User: The target is 2-amino-4-hydroxy-6-hydroxymethyldihydropteridine diphosphokinase from Gammaproteobacteria, and the binder is a nanobody.

Target sequence: MTRAYIGIGSNIDKRFHIIKVLEELAQEFEQLQVSPVYQTAAEGFNGEDFYNLVVGLETALSPFEMYSRLREIEASHLRIRMSQNQFISRTLDLDQLMYADRIIAGQHVVLPSPDIVEYAFVLKPLFDIVPDLIHPGLNKSIAQLWQEFDKTELQLQRVELQAT

Starting nanobody, the first baseline: QVQLVESGGGLVQAGGSLRLSCAASGFTGAILRMAWYRQAPGKEREWVAAIYVSTGVKRYADSVKGRFTISRDNAKNTVYLQMNSLKPEDTAVYYCNVLFLDTGGWLTDYWGQGTQVTVSA

Backbone model:
């Protein structure tokens, strides 16, 4: 079993797709840790902002098998409109962020993901769950990366998944 | 201590009805989804129905659509399964399942002990 971190994004039926994918991940993988969810002020297609979060999990899949599996899960969340052969490809985005301390520069798999240091909606949730984790390429903790991140135009608002 | 307690199982003739209940207690975070699964002798556990708490969305396996209804008491953490037009192939142990996110961010599926449903021809 190997520890991996997955970025999750959704901008259509966001709570449903996020809860559904958390259910699917919990059925397939172990030791799931879910970050807080953040809303970004973005110009979404339908005027809705994105929700973003990060999940840590234990996997027996290799990084390439993980890539394939995440694409399958995304596809199952798409809605295909039969009248125009259109589908909403943005209902769910799943991205591999880190896979243990592996460094991979492949065509389909790039680990650690460059998004970790480029986007607050990736880095902040990752910091929330694993501040002491070392980014193997930069040899800095996630907490150090967050401290160094340019926050002058930060547009993240924490949102709650509904409690019962 | 997290606890799931199923009740309402029993013996019923084909065409009959039963109502299952599952009382959830000891959950100190967010219940994201409540569900029913079933397992017939010699078969793998299969999903039956789910209710997604924050959205109210209900989902059903094709084999039970139109016959079974999942519902939840909003004031309690109790989920129900109304089973109508029961068939012998519905005979199984029925399990309550809860997808729970604790305050530390840990996501876990919890399972009840199960309740037997037997549908005689």
């Amino acid at each position: 079993m190997t520890r991996a971190y997955i970025g999750i994004g959704s901008n259509i039926d966001k709570r449903f797709h996020i809860i559904k994918v958390l259910e699917e991940l919990a059925q397939e993988f172990e030791q799931l840790q879910v970050s807080p969810v953040y809303q970004t002020a973005a110009e979404g297609f339908n005027g809705e902002d994105f929700y973003n979060l990060v999940v840590g999990l234990e996997t027996a899949l290799s990084p390439f098998e993980m890539y394939s599996r995440l694409r399958e899960i995304e596809a199952s969340h798409l809605r295909i409109r039969m009248s125009q052969n259109q589908f909403i490809s943005r209902t769910l985005d799943l991205d591999q962020l880190m896979y243990a301390d592996r460094i991979i520069a492949g065509q389909h798999v790039v680990l650690p993901s460059p998004d970790i240091v480029e986007y607050a909606f990736v880095l902040k949730p990752l910091f929330d769950i694993v501040p002491d984790l070392i980014h193997p390429g930069l040899n800095k903790s996630i907490a150090q990366l967050w401290q160094e991140f340019d926050k002058t135009e930060l547009q993240l608002q924490r949102v709650e998944l509904q409690a019962t | 201590q997290v606890q799931l307690v199923e009740s309402g199982g029993g013996l019923v003739q084909a065409g009959g009805s039963l109502r299952l209940s599952c009382a959830a207690s000891g959950f100190t975070g967010a219940i994201l989804r409540m569900a029913w699964y079933r397992q017939a002798p010699g078969k793998e556990r299969e999903w039956v129905a789910a209710i997604y708490v924050s959205t109210g969305v209900k989902r059903y396996a094709d084999s039970v659509k139109g016959r079974f209804t999942i519902s939840r008491d909003n004031a309690k953490n109790t989920v129900y399964l109304q089973m109508n037009s029961l068939k012998p192939e519905d005979t199984a142990v029925y399990y309550c399942n809860v997808l729970f996110l604790d305050t530390g961010g840990w996501l876990t599926d919890y399972w009840g002990q199960g309740t037997q449903v037997t549908v005689s021809a």

Structures and outcomes here are all computed, not measured, so read every binding effect as a prediction from modelled structures. The first step is L32I + T55P. What do these edits do?

Model: Numbering runs sequentially along each chain. Binder Leu32, in CDR1, makes only slight contact with target Ile19, Leu22 and Gln162. Binder Thr55, in CDR2, rests against target Phe16. Together the edits leave predicted affinity about unchanged, so the baseline stays. Ile32 now sits against Ile19, and Pro55 keeps the Phe16 contact. Swapping one greasy side chain for another of similar size probably changes little at position 32.

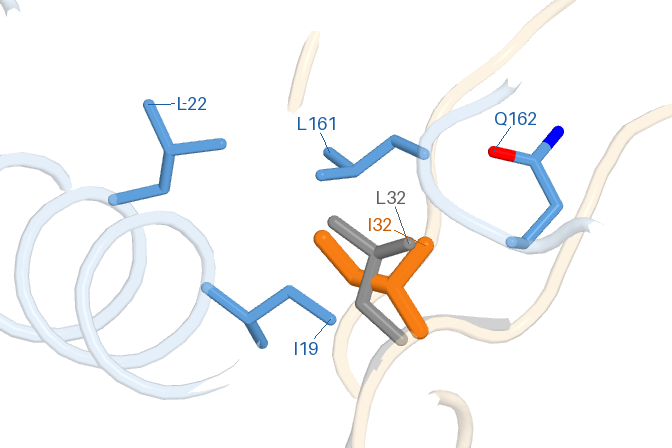
Close-up of L32I, with the old side chain gray, the new one orange, and target residues Ile19, Leu22, Leu161 and Gln162 blue. Dashes in these pictures mark polar contacts in a single prediction; only those that persist from model to model count as bonds in the text.

User: Next, on the same baseline, V53Q + L107W.

Model: Val53, in CDR2, has no steady contact with the target. Leu107, in CDR3, nestles against target Leu22, Leu32 and Val34, and its backbone hydrogen-bonds with the backbone of Leu32. The pair is predicted to destabilize the complex strongly, and the baseline stays. The model finds no reliable placement, so no new contacts can be read. Trp107 may simply be too large for the space Leu107 fills, though the pair doesn't isolate it.

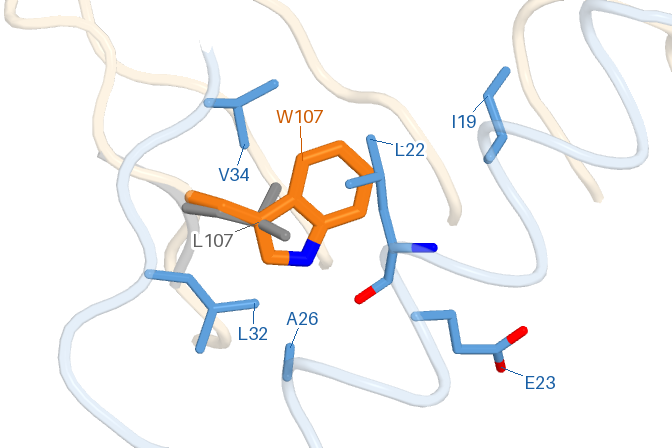
Close-up of L107W laid onto the earlier design's pose, near target Leu22, Leu32 and Val34.

User: What about R33K alone?

Model: Arg33, in CDR1, lies against target Glu23 and forms a salt bridge with it. Predicted affinity is lower with Lys, so Arg33 remains in the baseline. Yet Lys33 keeps both the packing and the salt bridge, so the listed contacts don't explain the drop. Arginine's broader charged group may suit this glutamate better.

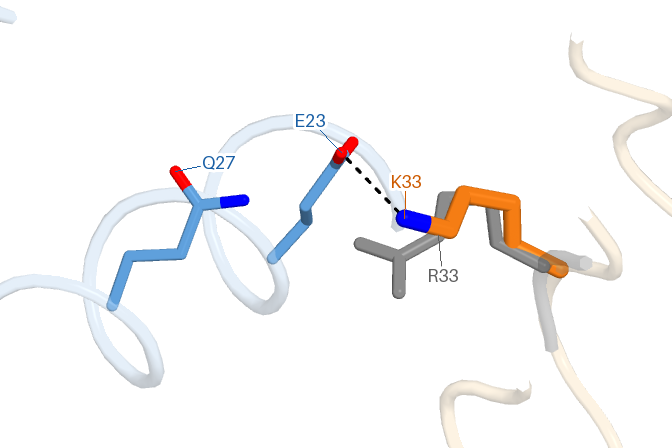
Close-up of R33K beside target Glu23 and Gln27.

User: And D109H?

Model: Asp109, near the end of CDR3, only grazes target Gln27. The edit is predicted to stabilize the complex, and His109 joins the baseline. Its side chain hydrogen-bonds to the backbone of Glu23 and packs against Glu23, Ala26 and Gln27. Removing a negative charge close to Glu23 probably helps too.

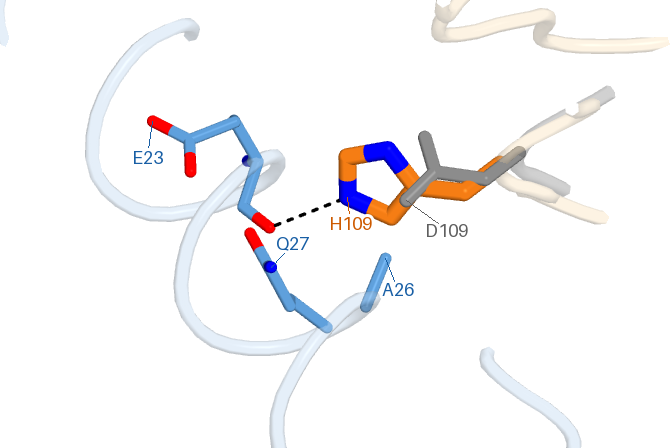
Close-up of D109H beside target Glu23, Ala26 and Gln27.

User: With His109 in place, consider L32A + L99I.

Model: Leu32 lightly touches target Ile19 and Leu161, while CDR3 residue Leu99 packs against Glu23. Predicted affinity is much lower, and the baseline is unchanged. No dependable pose emerges to show what replaces those contacts. Ala32 gives up greasy surface, and Ile99 changes the side chain's shape; either could contribute, and the pair can't separate them.

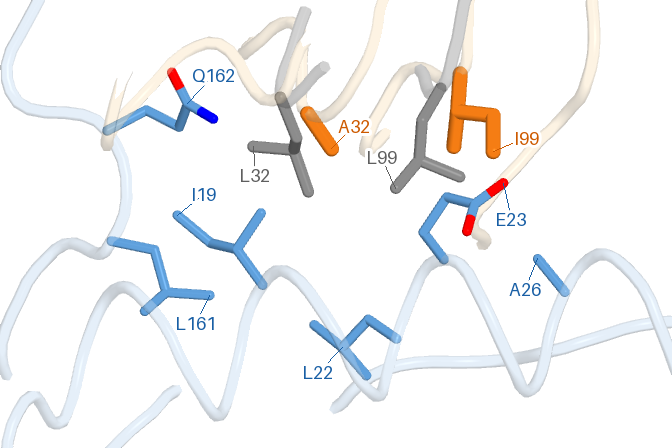
Close-up of L99I and L32A near target Ile19, Leu22, Glu23 and Leu161.

User: Now two more CDR3 edits, L101F + W106V.

Model: Leu101 packs against target Val34, and Trp106 covers the loop residues Gln31, Leu32 and Gln33. The double edit is predicted to destabilize the complex by a wide margin, so neither change is kept. The modelled interface is too uncertain to list new contacts. Val106 is far smaller than tryptophan and has no aromatic ring, which may leave the loop poorly covered, but L101F could share the blame.

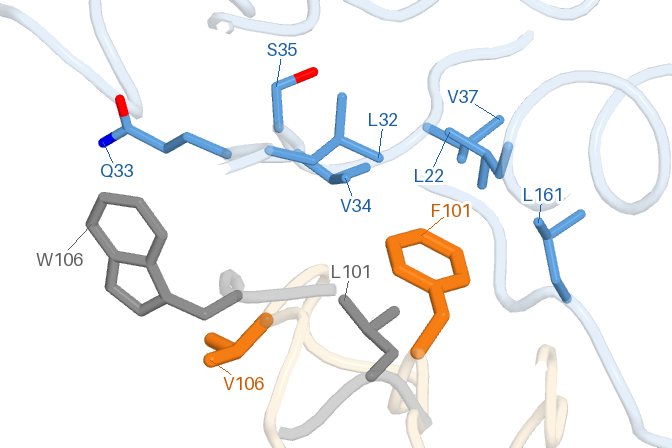
Close-up of L101F and W106V near target Leu32, Gln33 and Val34.

User: The next step is Y52W + W106H.

Model: Tyr52, in CDR2, lies against the helix residues Phe16, Ile19 and Lys20 of the target. Trp106 covers Gln31, Leu32 and Gln33 as before. Here too predicted affinity falls a long way, and the baseline keeps both original residues. With no trustworthy placement, the new contacts stay unknown. Trp52 is bulkier than tyrosine and His106 smaller and more polar than tryptophan, so a poor fit at either site is plausible.

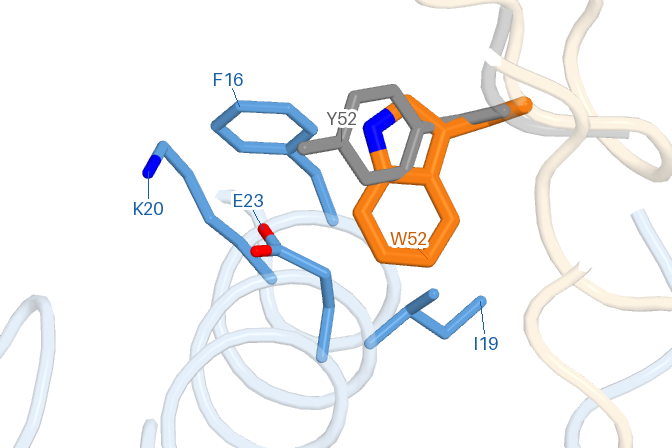
Close-up of Y52W laid onto the earlier design's pose, near target Phe16, Ile19, Lys20 and Glu23.

User: How about G105D + L107P?

Model: Gly105 pairs backbone to backbone with target Val34. Leu107 does the same with Leu32, and its side chain packs against Leu22, Ala26, Leu32 and Val34. A large predicted destabilization follows, and the baseline stands. The model can't place the variant reliably. Proline stiffens the backbone, while Asp105 adds a charge and a side chain where there was none; either might disturb this pairing.

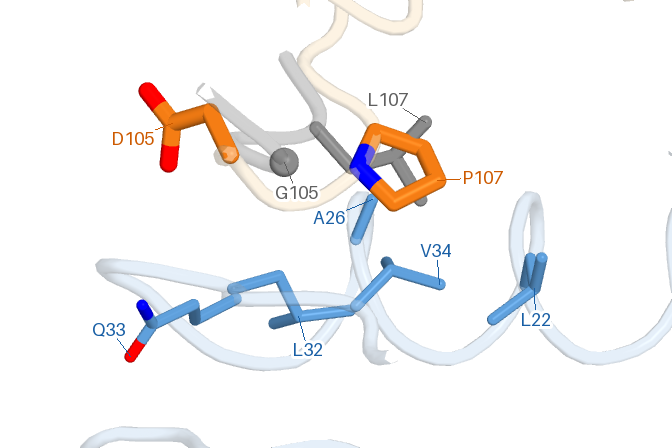
Close-up of L107P and G105D laid onto the earlier design's pose, near target Leu22, Leu32 and Val34.

User: Then A30S + L107A.

Model: Ala30, in CDR1, touches target Gln162, and Leu107 makes the contacts just described. The pair is predicted to stabilize the complex, so Ser30 and Ala107 both enter the baseline. Ser30 still packs on Gln162. Ala107 keeps its backbone bond with Leu32 and some packing there, but gives up Leu22, Ala26 and Val34. Leu99 now reaches Leu22, perhaps because the smaller Ala107 leaves it room. How the gain divides between the edits is unknown.

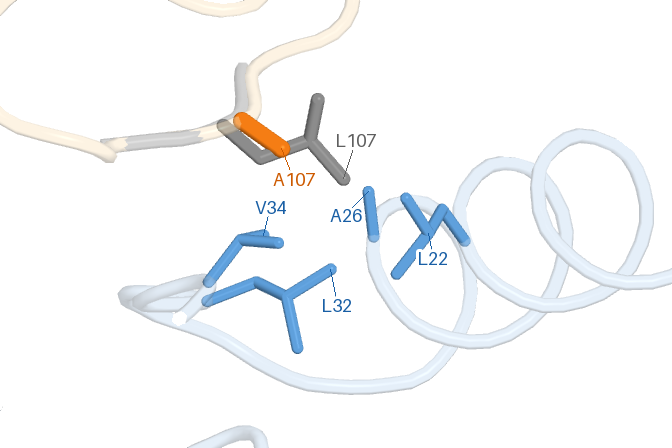
Close-up of L107A near target Leu22, Ala26, Leu32 and Val34.

User: On this new baseline, try H109Q.

Model: The His109 side chain is hydrogen-bonded to the backbone of Glu23 and packed against Glu23, Ala26 and Gln27. With Gln, predicted affinity is much lower, and His109 stays. Gln109 still packs on Ala26 and Gln27 but loses both contacts with Glu23. New hydrogen bonds from Tyr37 to Gln27 and from Tyr52 to Glu23 don't make up for this in the prediction. The lost hold on Glu23 is the likeliest cost.

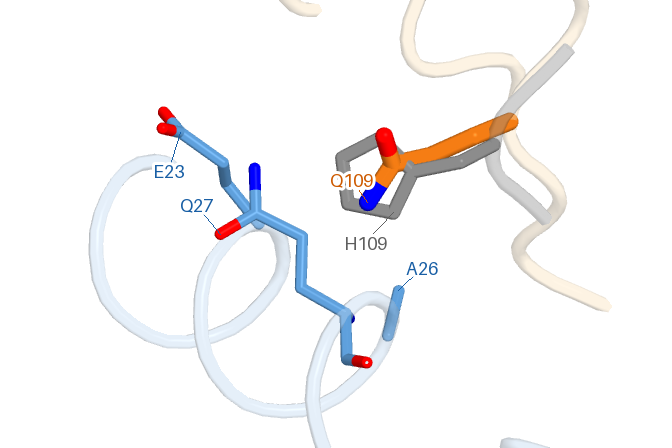
Close-up of H109Q beside target Glu23, Ala26 and Gln27.

User: What happens with L32K + G105I?

Model: Leu32 now packs against target Leu161 and Gln162, and Gly105 keeps its backbone pairing with Val34. The combination is predicted to be strongly destabilizing, leaving the baseline as it was. No credible pose is available for comparison. Lys32 puts a charge where a greasy side chain sat, and Ile105 adds bulk beside the backbone pairing; the step doesn't say which matters more.

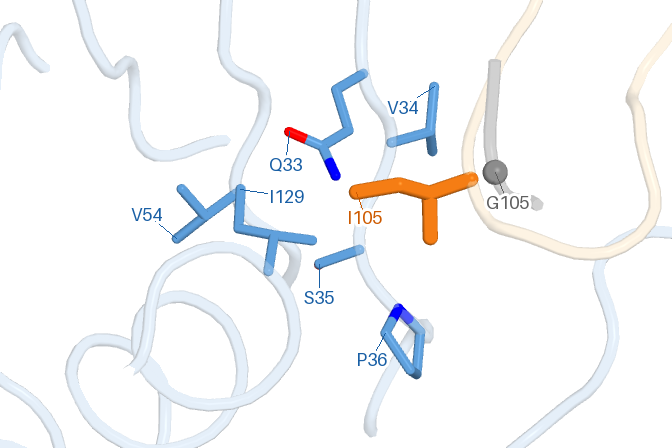
Close-up of G105I laid onto the earlier design's pose, near target Gln33, Val34 and Ser35.

User: Next is a single edit, L99N.

Model: Leu99 packs against target Leu22 and Glu23. Predicted affinity drops sharply, and Leu99 is retained. The variant's contacts can't be read with any confidence. As the only edit, L99N does carry the loss: a polar side chain is probably a poor partner for Leu22.

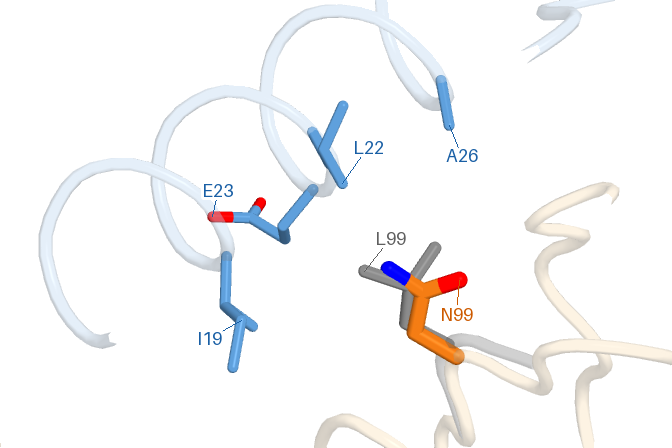
Close-up of L99N laid onto the earlier design's pose, near target Ile19, Leu22, Glu23 and Ala26.

User: Back in CDR2, T55V + V57I.

Model: Thr55 touches target Arg15 and Phe16, and Val57 also packs on Phe16. Predicted affinity is higher with the pair, and both edits are carried forward. Val55 keeps Arg15 but no longer Phe16, while Ile57 holds Phe16 and adds Met82. Ile57's extra greasy bulk may explain the new contact, though the benefit can't be assigned to one edit.

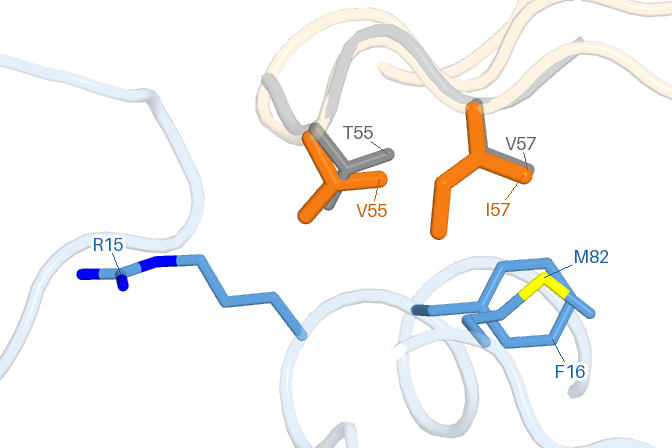
Close-up of T55V and V57I near target Arg15, Phe16 and Met82.

User: And R33L + R59Y, on that updated baseline?

Model: Arg33 holds its salt bridge and packing with target Glu23, and Arg59, in CDR2, packs on Phe16. Together the edits are predicted to destabilize the complex greatly; the baseline keeps both arginines. Leu33 still packs on Glu23 but has no charge to pair with it, a likely source of the loss. Tyr59 retains the Phe16 contact, so its own effect is unclear.

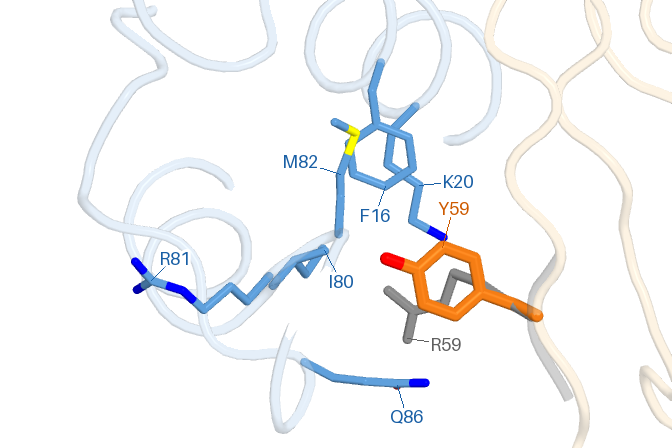
Close-up of R59Y near target Phe16, Lys20, Ile80 and Met82.

User: Consider V55T + H109D, which brings back two starting residues.

Model: Val55 packs on target Arg15; His109 binds the backbone of Glu23 and packs on Glu23, Ala26 and Gln27. The model predicts a far less stable complex, so Val55 and His109 stay. Thr55 still touches Arg15. Asp109 hydrogen-bonds to Gln27, as does Tyr37, but the contacts with Glu23 and Ala26 are gone. A negative charge near Glu23 is again a plausible problem, although V55T may contribute.

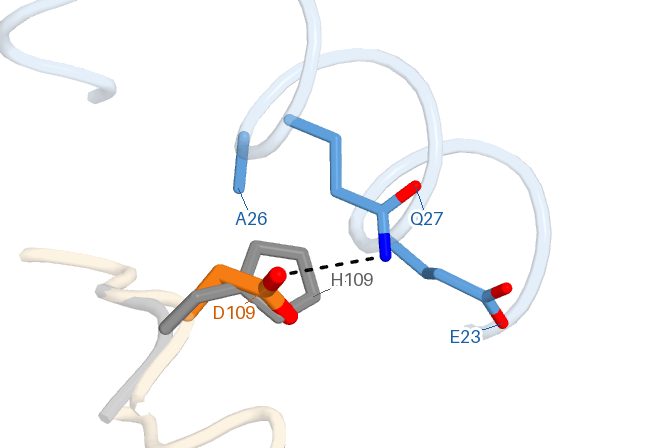
Close-up of H109D beside target Glu23, Ala26 and Gln27.

User: What of R33K + S54N?

Model: Arg33 makes its usual salt bridge with target Glu23. Ser54, in CDR2, hydrogen-bonds through its side chain to the backbone of Leu161 and packs on Gln162 and Ala163. Predicted affinity is lower, and the baseline is unchanged. Lys33 again keeps the salt bridge and packing. Asn54 packs on Gln162 but bonds to the backbone of Ala163 instead of Leu161. R33K alone was also predicted to be worse, so it may account for the drop; S54N remains unresolved.

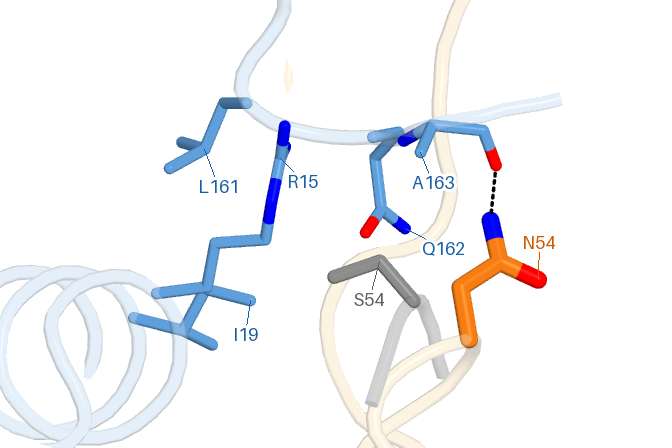
Close-up of S54N near target Leu161, Gln162 and Ala163.

User: Then V55L + G105V.

Model: Val55 packs on target Arg15, and Gly105 shares its backbone bond with Val34. Predicted affinity is much lower, so neither edit is adopted. Leu55 touches both Arg15 and Phe16, and Val105 preserves the backbone bond, but Ser54 loses its bond to the backbone of Leu161. Added bulk may have shifted CDR2 slightly, though the contacts don't show which edit is responsible.

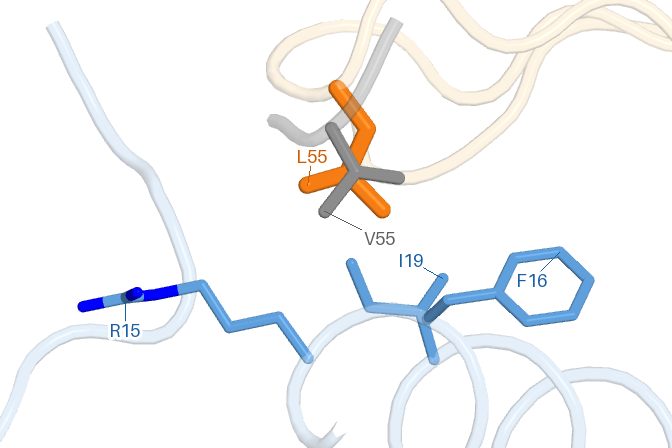
Close-up of V55L near target Arg15, Phe16 and Ile19.

User: And G105A + H109R?

Model: Gly105 and His109 hold the same contacts as before, with target Val34 and with Glu23, Ala26 and Gln27. This pair is predicted to destabilize the complex, and the baseline remains. Ala105 keeps the backbone bond. Arg109 packs on the same three residues and gains a salt bridge with Glu23, but lacks histidine's bond to the Glu23 backbone. That loss may matter, though G105A could also play a part.

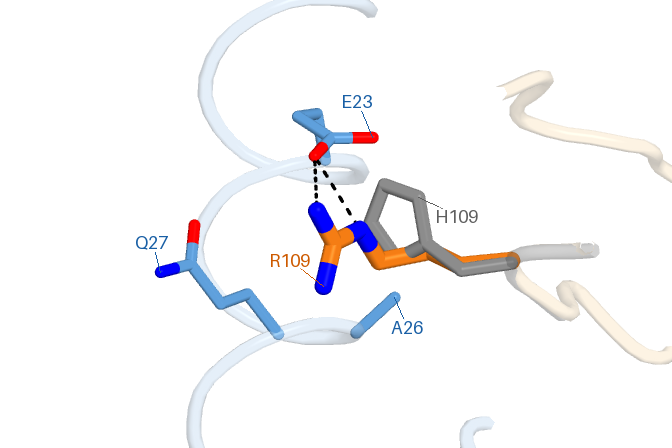
Close-up of H109R beside target Glu23, Ala26 and Gln27.

User: Which design is best overall, and how does it compare with the start?

Model: It is the baseline carrying A30S, T55V, V57I, L107A and D109H. Its predicted affinity is much higher than the starting design's, and its interface is modelled with confidence. Whether it really binds is unknown.

Best design: QVQLVESGGGLVQAGGSLRLSCAASGFTGSILRMAWYRQAPGKEREWVAAIYVSVGIKRYADSVKGRFTISRDNAKNTVYLQMNSLKPEDTAVYYCNVLFLDTGGWATHYWGQGTQVTVSA

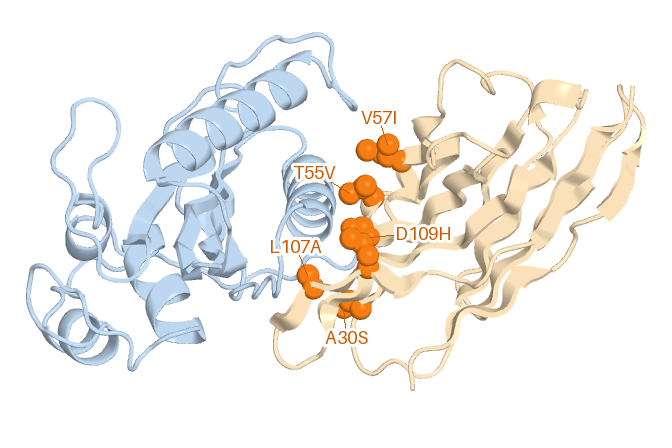
The whole final complex, with the target pale blue, the binder pale orange, and the side chains that differ from the start shown as orange spheres.

User: So what does this target want from a binder?

Model: The predictions favor a positive charge facing Glu23, greasy contacts along the neighboring helix, and a CDR3 that pairs with the loop from Gln31 to Val34.

At position 33, keep arginine: lysine is predicted to be worse even with the salt bridge intact, and leucine did badly alongside R59Y. At 109, histidine is favored, as the only residue tried whose side chain bonds to the Glu23 backbone. Aspartate and glutamine each look worse in single comparisons; arginine does too, but only together with G105A.

Position 99 wants a greasy side chain, and leucine is the safe choice: asparagine alone is strongly disfavored, while isoleucine was tested only with L32A. Tyr52 and Trp106 supply aromatic surface, and every step replacing either scored poorly, always as part of a pair. At 57, isoleucine reaches Phe16 and Met82, with its benefit shared with T55V. Ser54 is worth keeping for its bond to the Leu161 backbone, though the evidence is indirect.

In CDR3, the backbone bonds of residues 105 and 107 matter along with the side chains. Small residues look best there: glycine at 105, where each larger replacement came in a losing pair, and alanine at 107, favored together with A30S. Avoid proline or tryptophan at 107, a negative charge at 109, and polar replacements at 99. Keeping a contact isn't enough by itself, since several variants did so and were still predicted to bind less well.